User: The target here is a DNase from Archaea, an enzyme that cuts DNA; the sequence may be only one domain of it. The binder is a nanobody of 121 residues, and both chains are numbered straight along the sequences shown.
Target: MEYRSMPYPIIDSHCHLDFPKFNRDREETILRAREAGVVGMVNSGISLKGNRISLELAEKNEDIYVALGLSPDIGRGGEDKEINAILAQIEENAEKAVGIGEAGLDFQDCKTNEERERQTAAFKKVIELAKDLDKPLIVHARQAEAEVLKLVKGVNTVIYHCYSGPVETMREIVDMGYYISLATLVCFSEHHQTLAEAVPLENLLLETDSPFLSPRKGRNEPAFIVDSVPVVAQLKDMEPAEIAKSTTENARRAFSI
Starting nanobody: QVQLQESGGGLVQPGGSLRLSCAASGRISSDYLMSWFRQAPGKEREFVATATGKFGFKFYADSVQGRFTVSRDNAKNTVYLQMNSLKPEDTAVYYCAIVSVEYPYDYVEYWGQGTQVTVSS

Predicted structure:
């Protein structure tokens, strides 16, 4: 299957262009994405520094949008003053952001109930910000998908980035009117291919989660989102152009872009 | 433990064809790919082709696209590599691999012993 140079407009709903892995060639990486047909990239910050760099990227590039977040790692193990500084940063810059996130729960990484409780407490503060500011909430959930769903009920728009959980929990998320974002892992993983087959098209977003989860050797980048399109198209028995169009329209609706 | 048993290598003239096979034995408990890599003398081991399981998606290195075909018999836990239009630069030891698919990166969990492919007049 030839999966390069698919010139359909596509939005990468979740990437980390602020990460140091892009310091050497960030500008070239962005240009490659544009050449591949990427018309929008939602860059999700996860820390004070990452959020600042992400705001800068969005300011300099009309096709890069920023989400402002607080990683589950910081929520689990960070000092209160760091967490509060990030929350203040998010609130202060919310008008510049298309969403709040990445934030959430990663129970695979929590070793004690205290760590889970700290992580959950931090996430609840981010949820309250998203509600107060009426912004889409972009969530991380690992071994915690149903727990996240219980906590986010009442938020108007929620996106499960890089969803990897059970099909049944996905159906519950979709029943709430929320979005499922599938990363380029869909190119390789039978589980994620099963999710792609099952998810309703109107709730589906595509992402790379760059620099992670590369469908090609080496570092992932937003340009490689094009590899997911023919895979999802085959799984849904649809044309690649329709997958690209629908997921792009869904992202524009979810993020108001 | 998983064991990988490759077969089908040999000597062939340019333009010829070979078919490699690799059977996996043992329990593989997670999401995985069956892949082919190769290593020419003095070079790093490089990706050649891979196949997914249930849905049968296939991926190729640029250097072999259109000439090689990977396939997988899931019932026999066996991966095949049909190599057509062989060139001298395809000369290498070809390795079967089980690649575990795991966030945030995939990795080779098991390697086969390798089978020599030599393309020469």
């Amino acid at each position: 299957m030839e999966y390069r140079s698919m010139p359909y407009p596509i939005i990468d709903s979740h990437c980390h262009l602020d990460f140091p892995k892009f310091n050497r060639d960030r500008e070239e990486t962005i240009l490659r994405a544009r050449e591949a047909g990427v018309v929008g990239m939602v860059n999700s910050g996860i820390s004070l520094k990452g959020n600042r760099i992400s705001l800068e990227l969005a300011e300099k590039n009309e096709d890069i949008y920023v989400a402002l977040g607080l990683s589950p790692d910081i929520g689990r193990g960070g000092e209160d003053k760091e967490i509060n500084a990030i929350l203040a940063q998010i609130e202060e810059n919310a008008e510049k952001a298309v969403g709040i996130g990445e934030a959430g729960l990663d129970f695979q990484d929590c070793k004690t109930n205290e760590e889970r409780e700290r992580q959950t407490a931090a996430f609840k503060k981010v949820i309250e910000l998203a509600k107060d500011l009426d912004k889409p909430l972009i969530v991380h959930a690992r071994q915690a998908e149903a727990e996240v769903l219980k906590l986010v009920k009442g938020v108007n728009t929620v996106i499960y980035h890089c969803y990897s959980g059970p099909v049944e929990t996905m159906r519950e998320i979709v029943d709430m009117g929320y979005y499922i974002s599938l990363a380029t892992l869909v190119c390789f993983s039978e589980h994620h291919q099963t999710l792609a087959e099952a998810v309703p098209l109107e709730n589906l977003l595509l992402e790379t989660d760059s620099p992670f989860l590369s469908p090609r050797k080496g570092r992932n980048e937003p340009a490689f989102i094009v590899d997911s399109v023919p895979v999802v198209a085959q799984l849904k028995d649809m044309e690649p152009a329709e997958i690209a169009k629908s997921t792009t329209e869904n992202a524009r609706r979810a993020f108001s872009i | 433990q998983v064991q990988l048993q490759e077969s089908g290598g040999g000597l062939v003239q340019p333009g010829g064809s070979l078919r490699l096979s690799c059977a996996a034995s043992g329990r593989i408990s997670s999401d995985y790919l069956m892949s082919w890599f190769r290593q020419a003398p003095g070079k790093e081991r490089e990706f050649v082709a891979t196949a997914t399981g249930k849905f049968g998606f296939k991926f190729y290195a640029d250097s072999v696209q259109g000439r090689f075909t990977v396939s997988r018999d899931n019932a026999k836990n066996t991966v095949y590599l049909q190599m057509n239009s062989l060139k001298p630069e395809d000369t290498a030891v070809y390795y079967c691999a089980i690649v575990s698919v795991e966030y945030p990166y995939d990795y080779v969990e098991y390697w086969g012993q390798g089978t020599q492919v030599t393309v020469s007049s």
Which part of the target does the nanobody sit on?

Expert: It sits on a surface built from helices and loops. CDR2 supplies two large aromatics: F55 packs on the target's Q193, T194, E197 and L235, and F57 on its Q193, V231, Q234 and L235. Target F188 is a greasy centre, touched by the binder's L33, T52 and V101. CDR1 adds D31, which hydrogen-bonds near S189 and E190, while Y103, P104 and Y105 of CDR3 reach toward C162, D209, F212 and L213. All of this, poses and outcomes alike, comes from a structure prediction model; no assay has measured any binding.

User: How are the variants compared?

Expert: Each is built on the best design so far, the baseline. A variant that ranks higher becomes the new baseline; otherwise the baseline stays as it was.

User: Take F59->V, in CDR2.

Expert: F59 packs on the target's C187. The variant underperforms the baseline in silico, so F59 stays. The model doesn't place V59 dependably, so its contacts can't be read. A likely reason is size: valine is smaller than phenylalanine and offers less surface to bury.

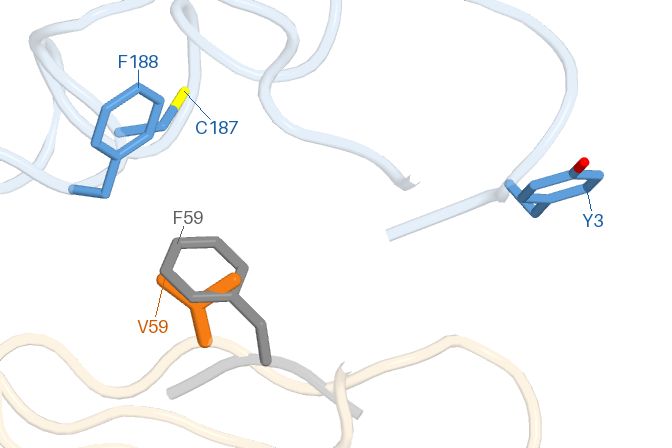
Close-up of F59->V, with the old side chain in gray, the new one in orange and target residues Y3, C187 and F188 in blue. These views use one predicted model apiece and draw its polar contacts as dashes; the description keeps to bonds found in a majority of the models.

User: And V101->D, in CDR3?

Expert: V101 packs on target F188. With aspartate there, predicted affinity falls, and the baseline is unchanged. D101 has no settled position in the model. Putting a negative charge where a greasy side chain met a phenylalanine is probably costly.

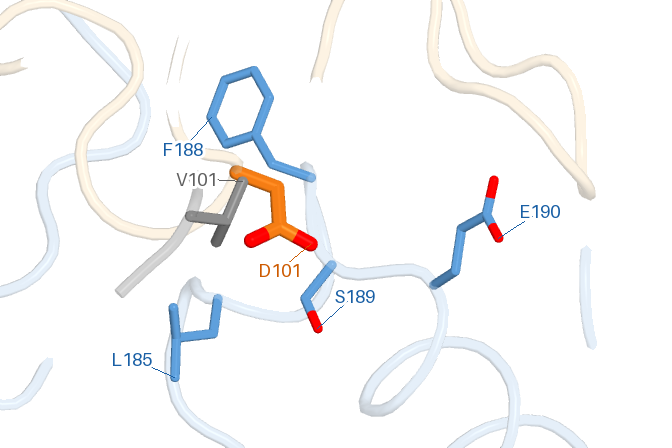
Close-up of V101->D, with target residues L185, F188, S189 and E190.

User: What about Y103->L, also in CDR3?

Expert: Y103 does two jobs: it packs on the target's C162 and L213, and it hydrogen-bonds to D209. The leucine variant scores below the baseline in silico and is dropped. Its new side chain isn't reliably placed. Leucine is greasy but can't hydrogen-bond through its side chain, so losing the link to D209 may be part of the cost.

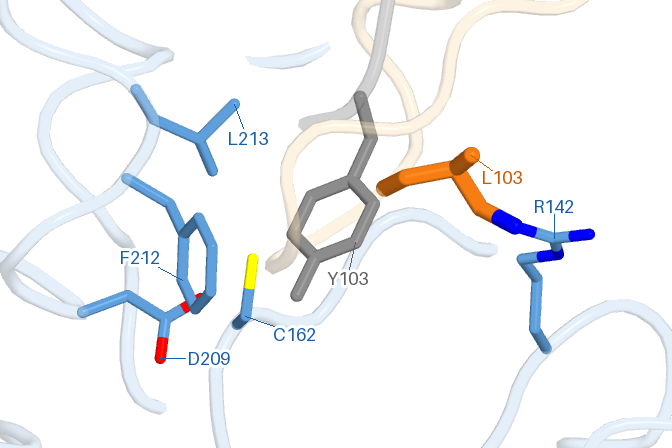
Close-up of Y103->L, with target residues R142, C162, D209, F212 and L213.

User: Back to V101, this time V101->T. Threonine is close to valine in size.

Expert: Yes, so this tests polarity more than bulk against F188. The variant underperforms in silico, and V101 remains. T101 can't be placed with confidence either. Together with the aspartate result, this suggests that the position prefers a purely greasy side chain.

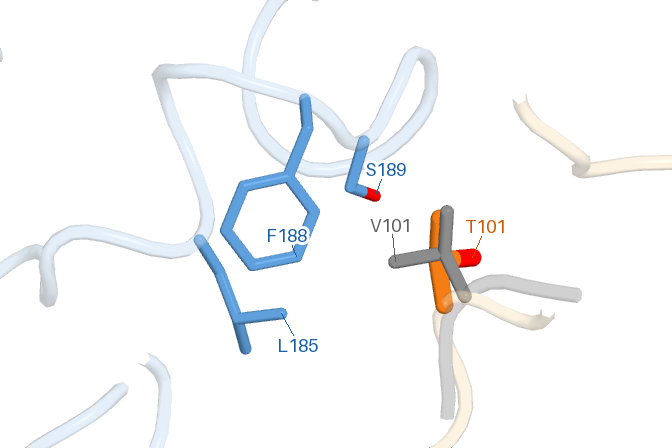
Close-up of V101->T, with target residues L185, F188 and S189.

User: Next, Y105->K in CDR3.

Expert: Y105 packs on target F212. Swapping in lysine leaves predicted affinity about level, so the baseline is kept. K105 makes only marginal contact with L213, while the neighbouring Y103 picks up packing on the target's R142. Perhaps Y105's contact with F212 contributes little in this pose, or the gain at Y103 offsets its loss.

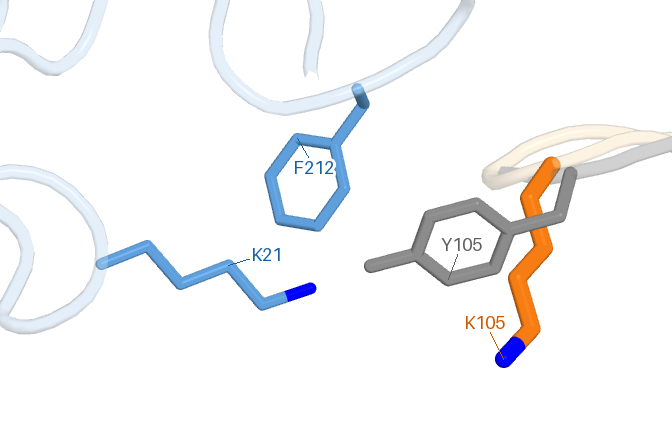
Close-up of Y105->K, with target residues K21 and F212.

User: Now a pair in CDR2: F55->H and F57->K.

Expert: These are the two aromatics on the helical patch, F55 over Q193, T194, E197 and L235, F57 over Q193, V231, Q234 and L235. The double variant scores below the baseline in silico, and both phenylalanines stay. Neither new side chain has a trustworthy position. Both replacements are more polar, which probably suits V231 and L235 poorly, but the pair can't show which substitution hurts more.

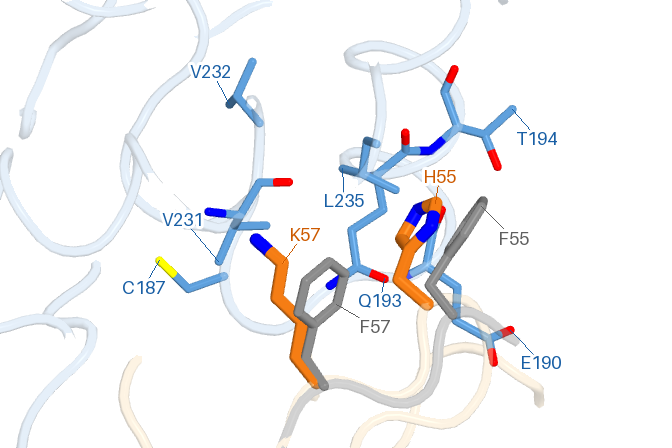
Close-up of F55->H and F57->K, the variant laid onto the earlier design's pose, with target residues C187, E190, Q193, T194, V231, V232 and L235.

User: D31->N in CDR1 looks like a gentle change.

Expert: In size, yes. D31 packs on target S189, and its side chain hydrogen-bonds both to S189 and to the backbone of E190. Predicted affinity falls with asparagine, so D31 is retained. N31's contacts are too uncertain to read. The main chemical difference is the lost negative charge, which may have strengthened those hydrogen bonds.

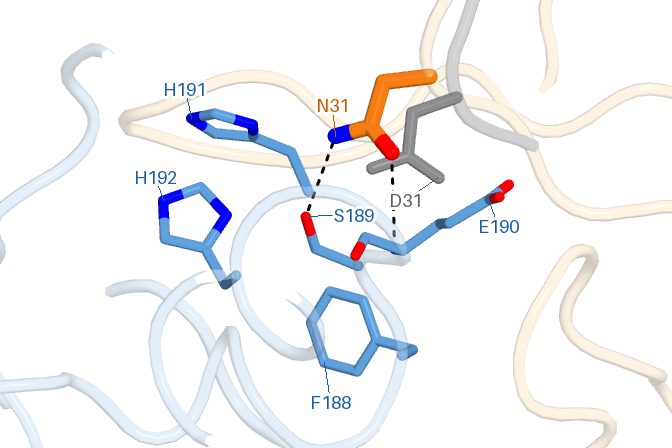
Close-up of D31->N, with target residues F188, S189, E190, H191 and H192.

User: Another CDR2 pair: G53->N and K58->Y.

Expert: G53 uses its own backbone to hydrogen-bond to target E190; K58 has no steady contact with the target. The variant underperforms the baseline in silico and isn't carried forward. Neither N53 nor Y58 is placed with confidence. A side chain at 53 might disturb the backbone contact, but with two substitutions at once the cause stays open.

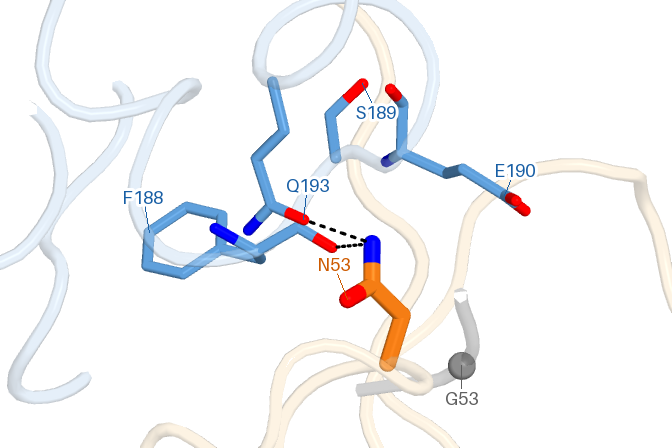
Close-up of G53->N, with target residues F188, S189, E190 and Q193.

User: Then F57->Y together with Y103->A?

Expert: F57 lies on Q193, V231, Q234 and L235, while Y103 packs on C162 and L213 and bonds to D209. This variant also scores below the baseline in silico, which stands. The model is unsure of both new side chains. Alanine removes nearly all of Y103's side chain, a plausible loss; whether the hydroxyl that tyrosine adds at 57 matters can't be separated out.

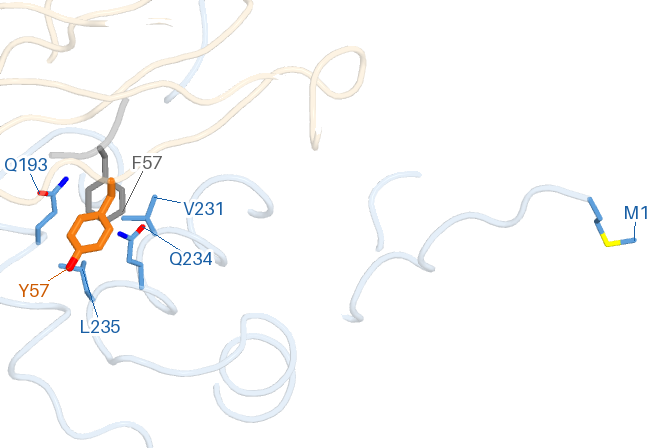
Close-up of F57->Y, with target residues M1, Q193, V231, Q234 and L235.

User: Try D31 again, with D31->H.

Expert: The same contacts are at stake: S189 and the backbone of E190. Histidine lowers predicted affinity, and the baseline keeps D31. H31 has no dependable placement. Like asparagine, histidine lacks aspartate's negative charge, so both results fit a preference for that charge here.

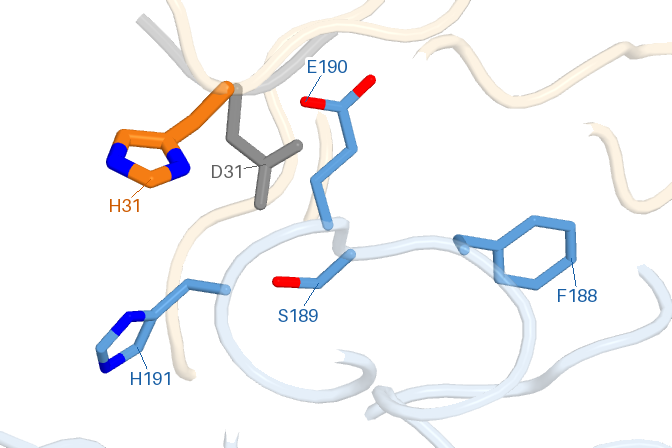
Close-up of D31->H, with target residues F188, S189, E190 and H191.

User: And G53->E with F57->L?

Expert: That changes the residue whose backbone bonds to E190, and again the aromatic over V231 and L235. The pair underperforms in silico, leaving the baseline in place. Both new side chains are poorly defined. Glutamate would bring a negative charge near the target's own E190, and leucine gives up the aromatic ring; either could contribute.

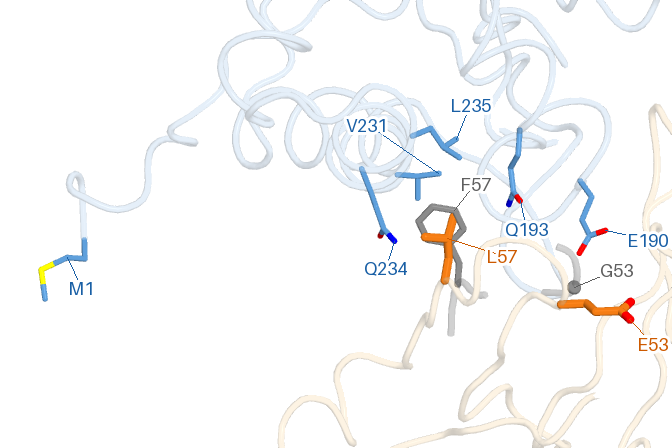
Close-up of G53->E and F57->L, with target residues M1, E190, Q193, V231, Q234 and L235.

User: Now two neighbours in CDR3: E102->R and Y103->N.

Expert: E102 has no steady contact with the target, whereas Y103 holds C162, L213 and D209. This variant far outperforms the baseline in silico and replaces it. The whole pose shifts. R102 packs on the target's L185 and L213, despite sitting near the like-charged R142, and N103 touches nothing steadily. P104 moves from F212 to F188, and Y105 now packs on F188 and R216. The gain probably reflects this rearranged loop, and neither substitution can claim it alone.

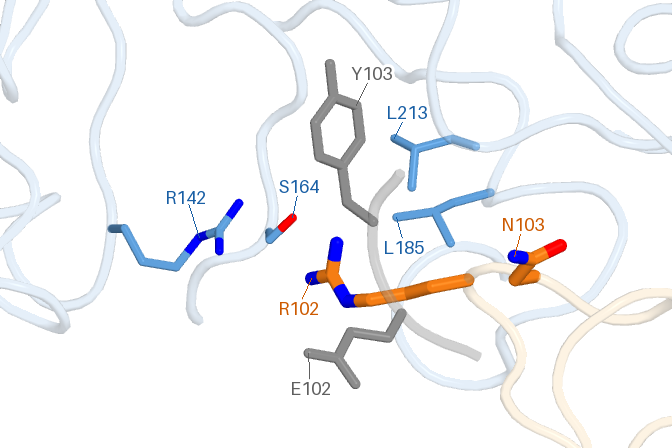
Close-up of E102->R and Y103->N, the old binder laid onto the new pose, with target residues R142, S164, L185 and L213.

User: On that new baseline, what does F55->T do?

Expert: F55 still covers Q193, T194, E197 and L235. Predicted affinity falls sharply, and the baseline holds. T55 isn't confidently positioned. Threonine is small and polar, so it probably can't replace the broad greasy surface of phenylalanine.

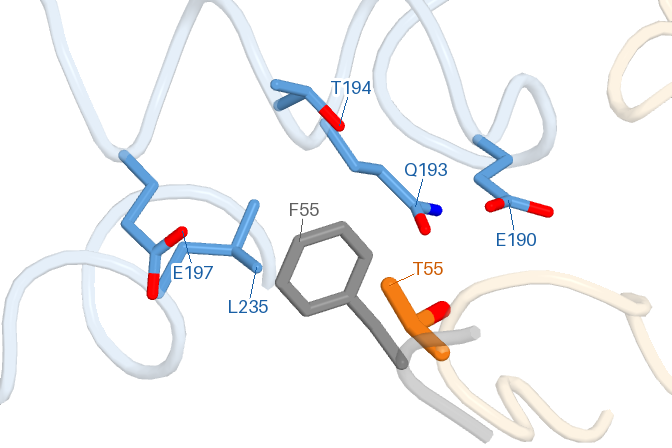
Close-up of F55->T, the variant laid onto the earlier design's pose, with target residues Q193, T194, E190, E197 and L235.

User: G53->R, then, at a position seen twice before.

Expert: In the current pose G53 only grazes target E190. The arginine variant scores above the baseline in silico and becomes the new one. Yet R53 also does no more than graze E190, so the contacts don't explain the gain. Attraction between opposite charges at a distance is one possibility.

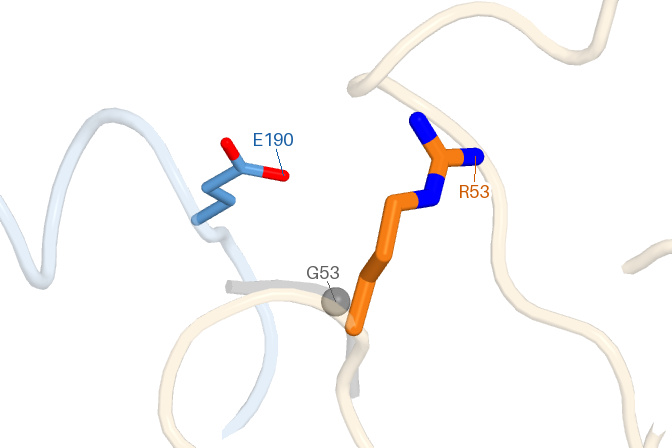
Close-up of G53->R, with target residue E190.

User: With R53, R102 and N103 in place, what about V99->T in CDR3?

Expert: V99 has no steady contact with the target. Even so, the variant outperforms the baseline in silico, and T99 is carried forward. T99 doesn't touch the target steadily either. Elsewhere, V101 loses its packing on L185, and R102 is no longer close to R142. Less repulsion between those two arginines may help, but the contacts don't settle it.

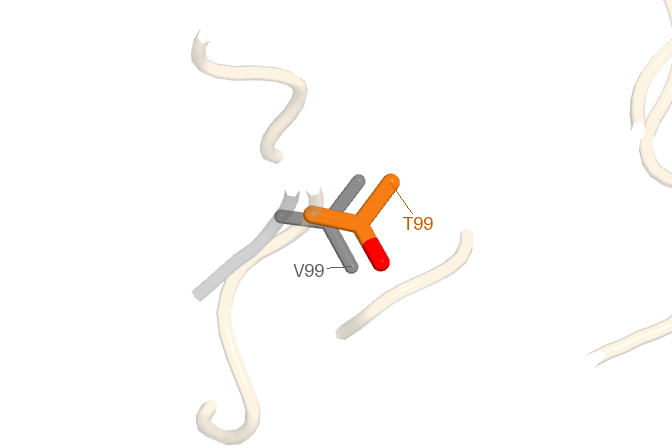
Close-up of V99->T, where no target residue is close enough to be drawn.

User: And R102->Y on this baseline?

Expert: R102 packs on target L213. With tyrosine, predicted affinity falls, so R102 stays. Y102 packs on both L185 and L213, so lost packing doesn't explain the drop. Tyrosine does lack arginine's positive charge, but no contact shows that charge at work.

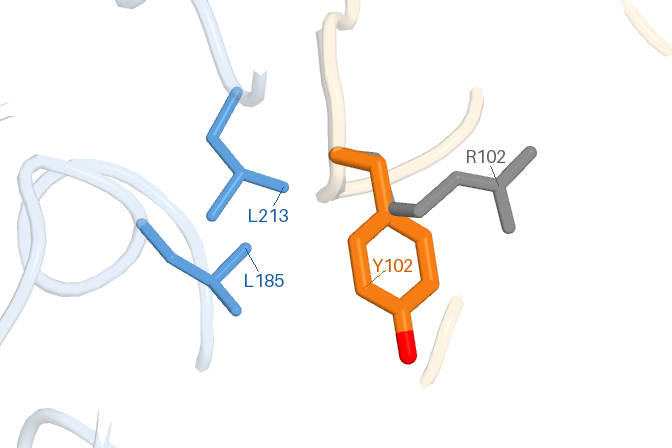
Close-up of R102->Y, with target residues L185 and L213.

User: So which design comes out on top?

Expert: The one carrying G53->R, V99->T, E102->R and Y103->N, which ranks far above the start in silico.
Final nanobody: QVQLQESGGGLVQPGGSLRLSCAASGRISSDYLMSWFRQAPGKEREFVATATRKFGFKFYADSVQGRFTVSRDNAKNTVYLQMNSLKPEDTAVYYCAITSVRNPYDYVEYWGQGTQVTVSS

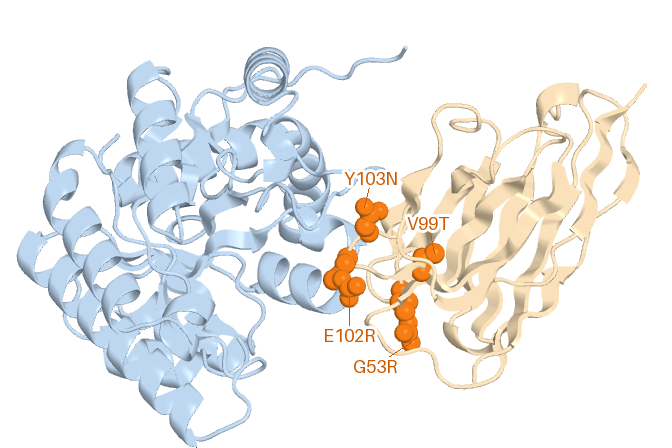
The whole final complex, with the target in pale blue, the binder in pale orange and the side chains that differ from the start as orange spheres.

User: What does this target want from a binder?

Expert: The predictions favor large aromatics in CDR2. F55 and F57 cover the helical patch around Q193, V231 and L235, and every replacement tried there ranks lower, though F57 was only ever changed alongside another residue. F59, on C187 and F188, also seems to need its bulk.

Around F188, they favor greasy contacts from L33 and V101; at 101, avoid charge and even threonine's modest polarity.

In CDR3, they favor the shifted loop. There R102 packs on L213, N103 hydrogen-bonds to the backbone of R216, and Y105 spreads over F188, P215, R216 and K217. D106 forms a salt bridge with K217, so a negative charge suits that spot. Y105 looked replaceable by lysine in the starting pose, but that was not retested in this one, where it touches far more. Likewise, Y103 seemed worth keeping at first, yet N103 belongs to the best design, so a residue's value depends on the pose around it.

Near E190, arginine at 53 is favored, while asparagine and glutamate appeared only in losing pairs in the earlier pose. D31 mattered at the start, but it has no confident contact in the final design, so its present role is uncertain. And V99->T is a reminder that a residue away from the interface can still shift the prediction.